The target was an HTH hxlR-type domain-containing protein from Exiguobacterium: MSKFSIPVEAALKVIGGKWKVVILCHLFKDKYRTSELKRLMPNVSQKMLVQQLRELEQDGVIRRVIYHQAPPKVEYELTDYGRSLKSTMDVLCDWGEQHLQNEHLKNSC

The starting design was a 75-residue minibinder: SNPEKKMEEIKEELRAEGADDVVDIAENMDDLFNAMTAAALVQVGAGVPKEKILRHLTLLYEYFEAREKLRKENQ

Predicted complex (target, then binder):
């Protein structure tokens, strides 16, 4: 009978899955074009990256910024809603760093 | 040690720390990544101190690790 609370399930629909968390970690550092994100994430396909960015934009987490120049430049950046996730993302990143250090120590003599 | 006992010890520790939402996640999700993300979302939103959240994420990781070991033994 028990379920996760509805707010948790809704949040997981927005940021669940490894690619969205990775995209957001990069966007907390700077604004990026799609090609720059692909370079930072070489294991994701171009098609998947574009789809993930579209979903994050549709959910209001990121936005496209268009610079009207020749040629046009398009970057992604966090919205205010997306920036509200910083505390959660910092915790996940810090845990991951500590976990990698612990695995290294276990494997060292 | 016995993975079933390890899982129960982890649940008891999380309840004793008032982390009832993390206990529910530990029982209900097989996807470790999504479970850890959900736990972080809930506890950050509840204002839990970062050091405690990190400890709870470690316990959640160990819970799912023990659960995976139990599944392999029960094939």

The site was a largely hydrophobic surface, running from the target's Phe4 through Val8, Leu12 and Ile15 to the loop at Gly17, alongside a helical stretch bearing Val91, Leu92, Asp94 and Trp95. The binder covered it mainly with its third and fourth helices. All structures and binding effects described here were computed, not measured.

The first variant was Asn28Ser/Leu41Phe/Val44Glu. Binder Asn28 had no steady contact, Leu41 lay against the target's Ala11, Ile15 and Thr88, and Val44 against its Ser87. Predicted binding was reduced. Phe41 additionally reached target Leu85 and Glu44 stayed on Ser87, so the contacts offered little explanation, though a partly buried carboxylate may have been costly.

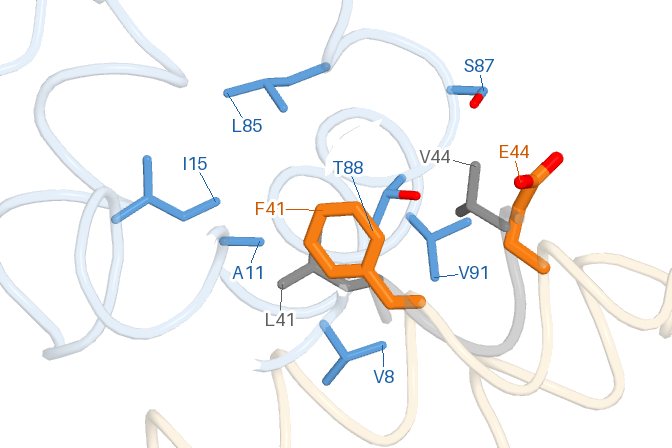
Leu41Phe and Val44Glu near target Ala11, Ile15, Leu85, Ser87 and Thr88, with old side chains gray, new ones orange and target residues blue. The close-ups each come from a single predicted structure, whose polar contacts are dashed; the text counts only contacts that most of the models share.

In Met36Phe/Ala38Val/Leu57Met, the original Met36 and Leu57 both rested on the target's Trp95, and Ala38 on its Leu12. The modelled interface deteriorated. Val38 added target Val8 and Met57 added Val91 and Leu92, but binder Thr37 lost Leu92, suggesting that the extra bulk disturbed the existing fit.

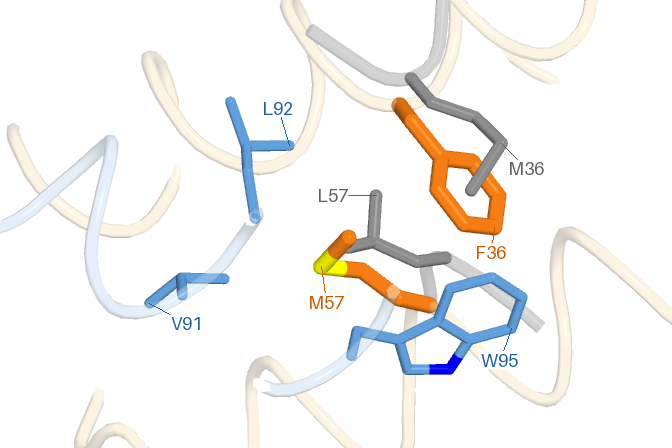
Leu57Met and Met36Phe with target Val91, Leu92 and Trp95.

Ile25Glu/Val42Glu/Thr58Ser changed an isoleucine against the target's Phe4, a valine grazing its Val8 and a threonine hydrogen-bonded to its Trp95. Predicted binding fell sharply, and the binder could not be placed reliably. Two carboxylates beside nonpolar side chains were a plausible cause, since they would shed water without gaining a partner.

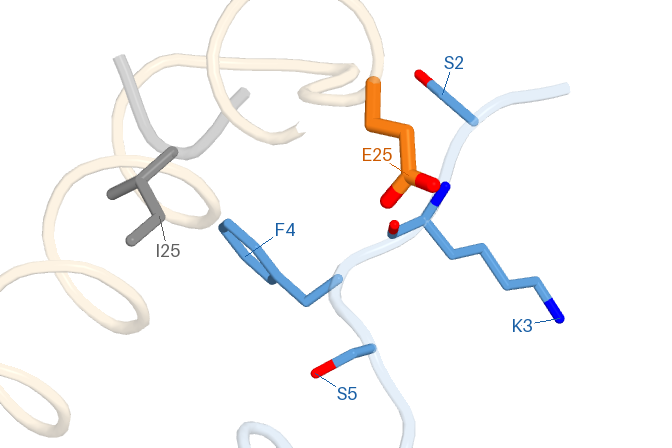
Ile25Glu, overlaid on the earlier pose, beside target Lys3 and Phe4.

Next came Asn28Ser/Ala38Ser/Tyr61Ile. Asn28 had no lasting partner, Ala38 touched target Leu12, and Tyr61 lay against target Trp95 and His99. The modelled interface deteriorated badly, leaving no trustworthy pose. A short, branched isoleucine probably could not replace a flat ring against those aromatic residues, although the serines may have contributed.

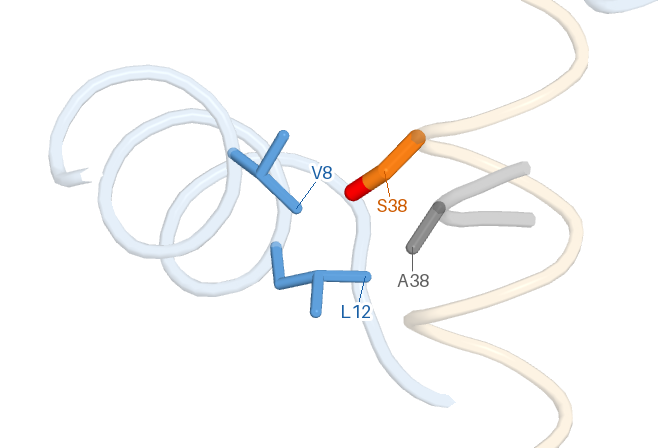
Ala38Ser, overlaid on the earlier pose, with target Val8 and Leu12.

Leu41Phe/Leu54Arg/Leu57Pro replaced the leucine on the target's Ala11, Ile15 and Thr88, the one spanning its Val91, Asp94 and Trp95, and another on Trp95. Predicted binding was greatly reduced, with no dependable arrangement of the chains. Proline lacks the amide hydrogen a helix needs and probably distorted the binder's fourth helix.

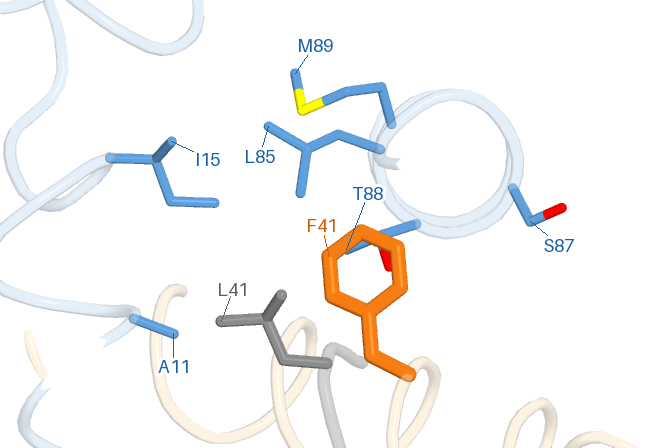
Leu41Phe, overlaid on the earlier pose, among target Ala11, Ile15, Leu85 and Thr88.

In Phe33Tyr/Ala40Leu/Leu41Ile, Phe33 had covered the target's Gly17, Lys18 and Val21, Ala40 its Leu92, and Leu41 its Ala11, Ile15 and Thr88. The loss in predicted binding was large, and the pose became uncertain. Leucine may have been too big where an alanine already reached the target.

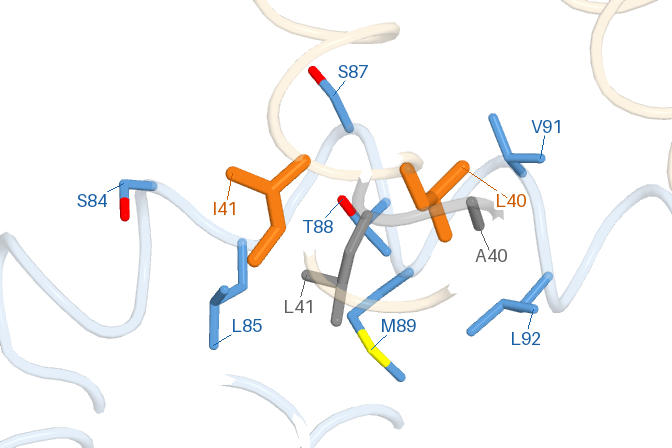
Leu41Ile and Ala40Leu, overlaid on the earlier pose, near target Thr88, Val91 and Leu92.

Asn34Asp/Thr37Leu/Leu54Trp altered a hydrogen-bond partner of the target's Gly17 backbone, a threonine among its Leu12, Ile15 and Leu92, and the leucine on its Val91, Asp94 and Trp95. The modelled interface deteriorated. Asp34 and Leu37 kept their predecessors' contacts, while Trp54 gained target Gln98 and a backbone hydrogen bond with Trp95 but left Val91. Binder Lys50 also lost its packing against Asp94, so the indole may have crowded this region.

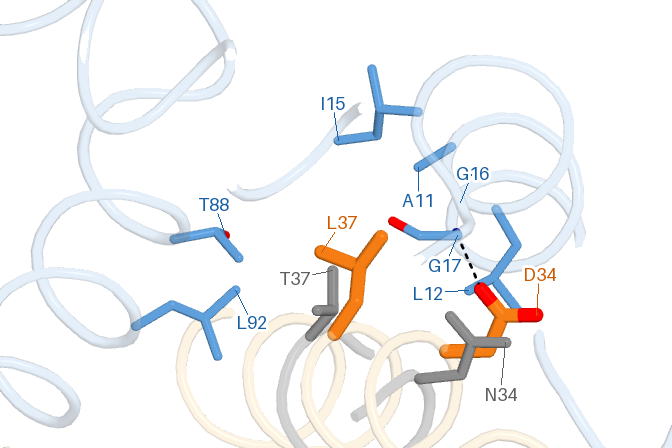
Thr37Leu and Asn34Asp with target Leu12, Ile15, Gly17 and Leu92.

Ala38Pro/Ala40Ser/Leu54Phe involved the alanines on target Leu12 and Leu92, and again the leucine on Val91, Asp94 and Trp95. Predicted binding dropped steeply, and no credible complex emerged. A proline within the binder's third helix was the likeliest culprit, though its effect was not isolated.

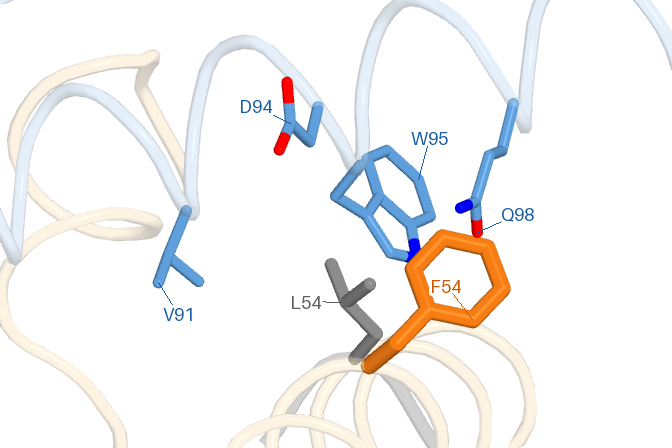
Leu54Phe, overlaid on the earlier pose, with target Val91, Asp94, Trp95 and Gln98.

In Thr37Ile/Leu54Met/Tyr61Phe, Thr37 had touched the target's Leu12, Ile15 and Leu92, Leu54 its Val91, Asp94 and Trp95, and Tyr61 its Trp95 and His99. The modelled interface improved, and this became the best design so far. Ile37 traded target Leu92 for Gly16 and Val21, Met54 extended to Gln98, and Phe61 kept the tyrosine's partners. Isoleucine retains threonine's branching without the hydroxyl, which may have suited this nonpolar patch, but the three substitutions shared the credit.

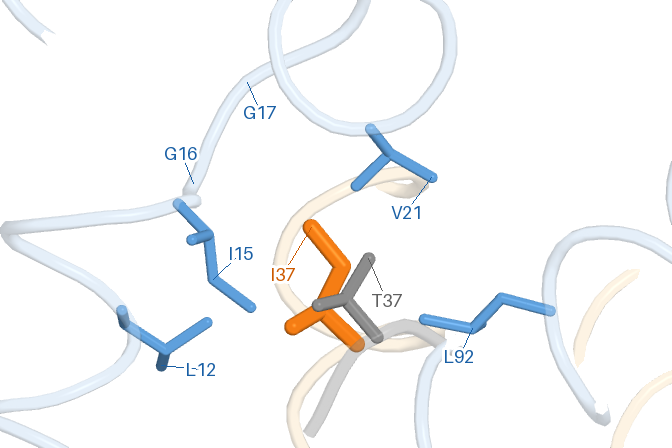
Thr37Ile among target Leu12, Ile15, Gly16, Val21 and Leu92.

On that background came Ala38Asp/Lys50Val/Ile53Met. Ala38 brushed the target's Val8 and Leu12, Lys50 lay on its Val91 and formed a salt bridge with its Asp94, and Ile53 also touched Val91. Predicted binding was much reduced, with no reliable pose. The variant put a charge beside hydrophobic residues and removed Asp94's polar partner, either of which could have hurt.

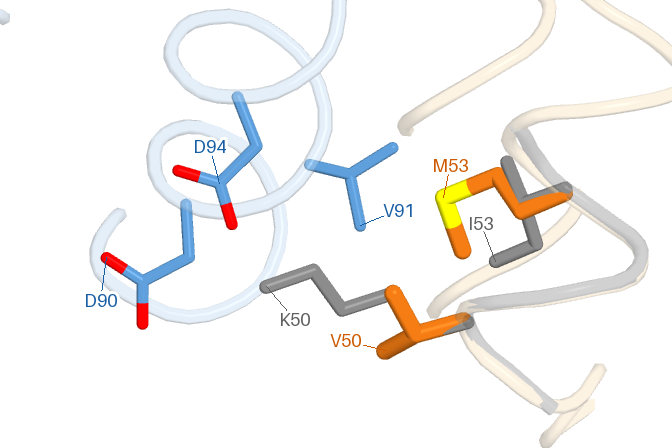
Lys50Val and Ile53Met, overlaid on the earlier pose, near target Asp90, Val91 and Asp94.

Ile37Val/Val42Lys/Leu57Ala changed the isoleucine on the target's Leu12, Ile15, Gly16 and Val21, the valine at the edge of its Val8, and the leucine on its Trp95. The modelled interface deteriorated severely, and the binder's placement was doubtful. Shortening side chains in both hydrophobic patches probably left gaps.

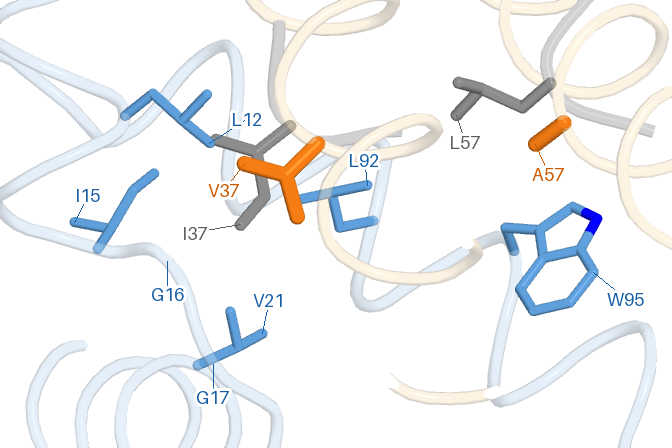
Ile37Val and Leu57Ala with target Leu12, Ile15, Val21 and Trp95.

In Asn2Pro/Phe33Ser/Lys50Tyr, Asn2 had no steady contact, Phe33 lay on target Gly17 and Lys18, and Lys50 met target Val91 and paired with Asp94. Predicted binding was improved, and all three substitutions were carried forward. Pro2 stayed clear of the target and Ser33 only skimmed the loop, while Tyr50 covered Val91 and hydrogen-bonded to Asp94. Binder Asp24 also gained a salt bridge to target Lys3. Tyrosine plausibly offered both a broad packing surface and a polar tip, and the ring at 33 appeared dispensable.

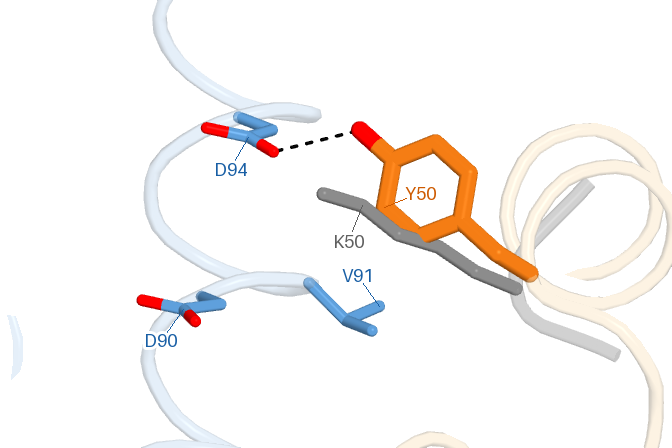
Lys50Tyr with target Asp90, Val91 and Asp94.

Asp24Glu/Ser33Tyr/Ala40Gln altered the aspartate paired with target Lys3, the serine near target Gly17 and Lys18, and the alanine on target Leu92. Predicted binding fell a long way, and no convincing pose remained. As with the earlier leucine, there may have been too little room for glutamine at 40, although both variants also carried Tyr33.

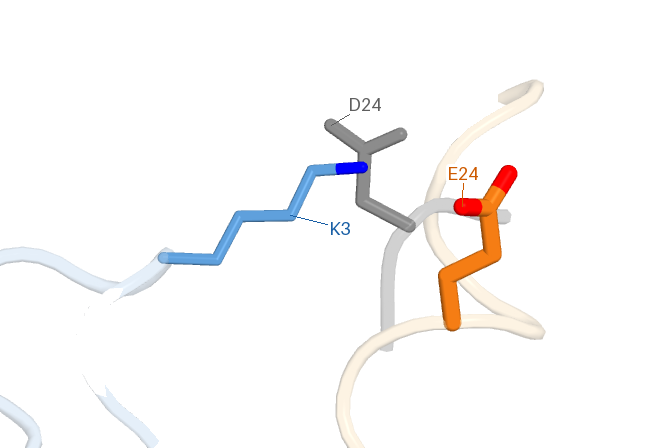
Asp24Glu, overlaid on the earlier pose, beside target Lys3.

In Asn34Phe/Leu41Val/Leu57Val, Asn34 had touched the target's Leu12 and hydrogen-bonded to its Gly17 backbone, Leu41 now lay on its Val8, Ala11 and Thr88, and Leu57 on its Trp95. The modelled interface deteriorated greatly, to the point that the pose was unreliable. Phenylalanine could not supply that hydrogen bond, and the valines may have weakened the binder's helices.

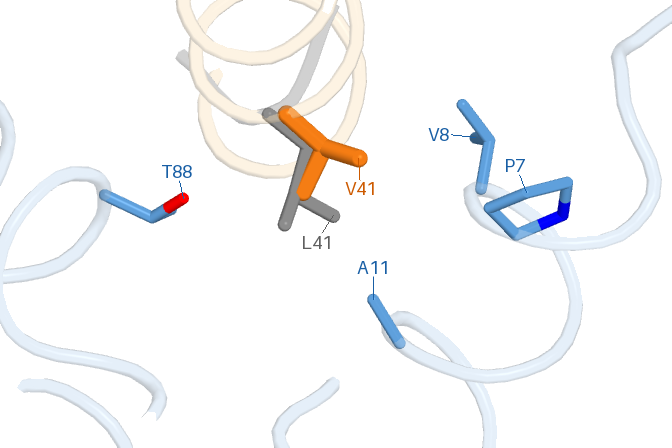
Leu41Val with target Pro7, Val8, Ala11 and Thr88.

Asn34Glu/Tyr50Phe/Leu57Phe changed the residues hydrogen-bonded to target Gly17 and Asp94, along with the leucine on target Trp95. Predicted binding was sharply reduced. Glu34 only grazed Leu12 and Gly17, while Phe50 touched Asp94 without bonding to it and left Val91. Phe57 spread onto target Val91 and Leu92, but that apparently could not offset the lost hydrogen bonds and the loss of binder Asp24's salt bridge.

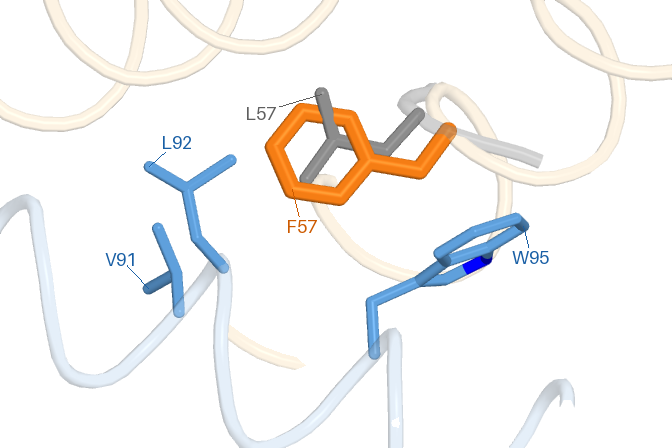
Leu57Phe with target Val91, Leu92 and Trp95.

In Asp24Ser/Leu41Ala/Met54Leu, Asp24 had paired with the target's Lys3, Leu41 had covered its Val8, Ala11 and Thr88, and Met54 rested on its Asp94 and Trp95. The modelled interface deteriorated. Ser24 lost touch with the target, Ala41 scarcely reached Val8 and Thr88, and Leu54 exchanged Asp94 for Val91. Thinner packing at 41 was one likely cost, despite a new hydrogen bond from binder Tyr50 to the target's Asp90 backbone.

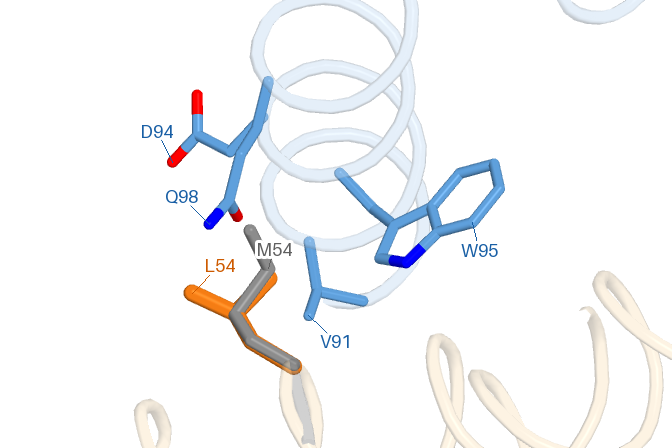
Met54Leu with target Val91, Asp94, Trp95 and Gln98.

Ile25Leu/Ser33Glu/Ile37Met replaced the isoleucine on target Phe4, the serine beside target Gly17 and Lys18, and the isoleucine on target Leu12, Ile15, Gly16 and Val21. Predicted binding was far weaker, with no well-defined pose. Both isoleucine replacements remained hydrophobic, so shape may have mattered, but no contacts were available to settle the cause.

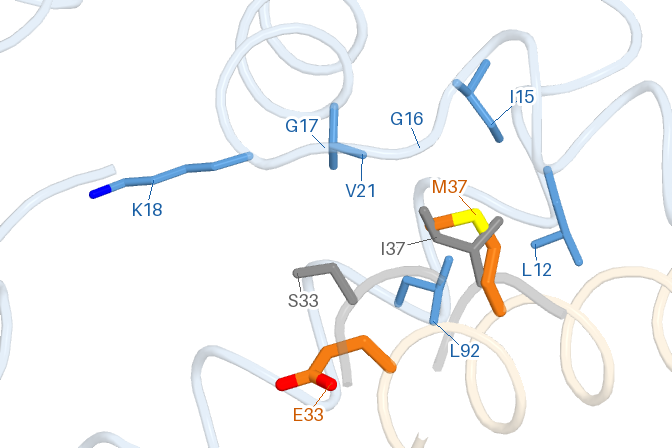
Ile37Met and Ser33Glu, overlaid on the earlier pose, near target Leu12, Ile15, Gly17, Lys18 and Val21.

In Ala39Leu/Leu41Thr/Met54Gln, Ala39 had no steady contact, Leu41 touched the target's Val8, Ala11 and Thr88, and Met54 its Asp94 and Trp95. The modelled interface improved, making this the best design so far. Leu39 made no lasting contact, Thr41 kept Val8 and Ala11, and Gln54 hydrogen-bonded to the Val91 backbone while lying against Trp95. Binder Val44 gained Val91, and the Asp24 salt bridge proved dispensable. Glutamine offers roughly methionine's reach with an amide at the end, which may explain part of the gain.

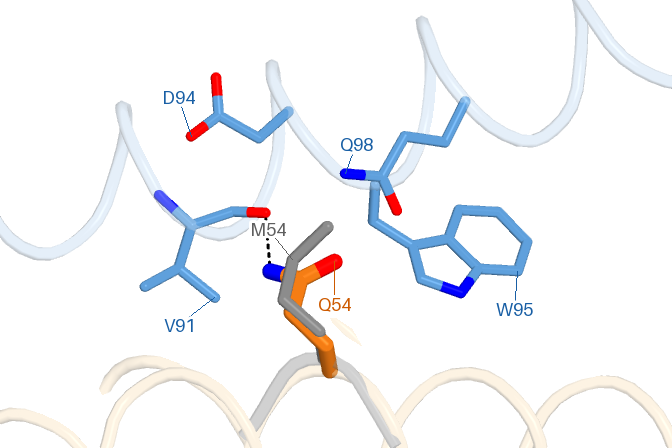
Met54Gln with target Val91, Asp94, Trp95 and Gln98.

Met29Asp/Thr41Ala/Phe61Ile changed the methionine on the target's Phe4, the threonine on its Val8 and Ala11, and the ring on its Trp95 and His99. Predicted binding was greatly reduced. Asp29 let go of Phe4, Ala41 retained only Val8, and Ile61 only Trp95. The loss probably reflected poorer packing at several separate parts of the site.

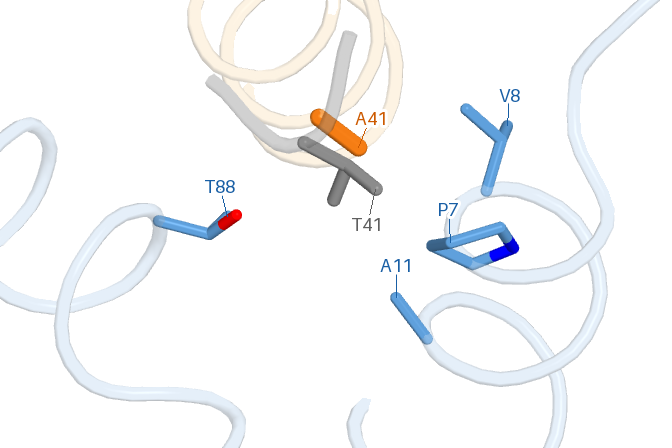
Thr41Ala with target Pro7, Val8, Ala11 and Thr88.

The best design overall was the Ala39Leu/Leu41Thr/Met54Gln variant, which differed from the start by Asn2Pro/Phe33Ser/Thr37Ile/Ala39Leu/Leu41Thr/Lys50Tyr/Leu54Gln/Tyr61Phe. Its interface was modelled with confidence, and its predicted binding was greatly improved over the starting design.

Its sequence was: SPPEKKMEEIKEELRAEGADDVVDIAENMDDLSNAMIALATVQVGAGVPYEKIQRHLTLLFEYFEAREKLRKENQ

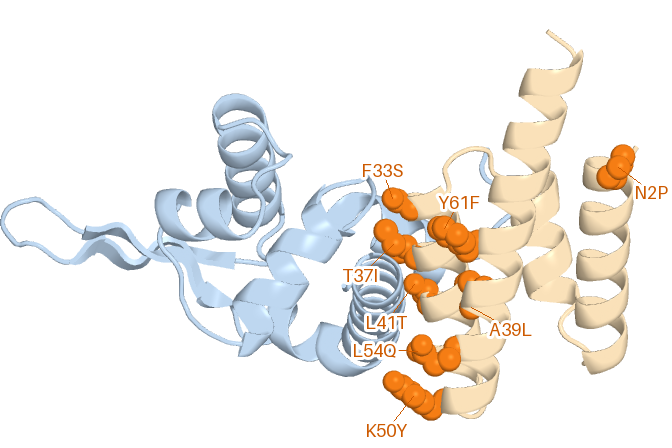
The final complex, with the target pale blue, the binder pale orange and side chains that differ from the start as orange spheres.

Because substitutions always came in groups, the preferences at single positions remain inferences. The predictions favored close-fitting hydrophobic side chains on the binder: Ile37 against the target's Leu12, Ile15 and Val21, Ile25 and Met29 on its Phe4, Val44 and Ile53 on its Val91, and Met36, Leu57 and an aromatic ring at 61 around its Trp95. Among these they favored neutral hydrogen-bonding groups, with Asn34 to the target's Gly17 backbone, Tyr50 to its Asp94, Gln54 to its Val91 backbone and Thr58 to its Trp95. Binder positions 38 and 40 did best as alanine, and 41 as threonine, although the contacts did not explain why it fared better than valine or isoleucine. The predictions went against prolines within the contacting helices, new charges facing nonpolar patches, large rings at 41 or 54, and any of the tested replacements for Leu57, even those that touched more of the target.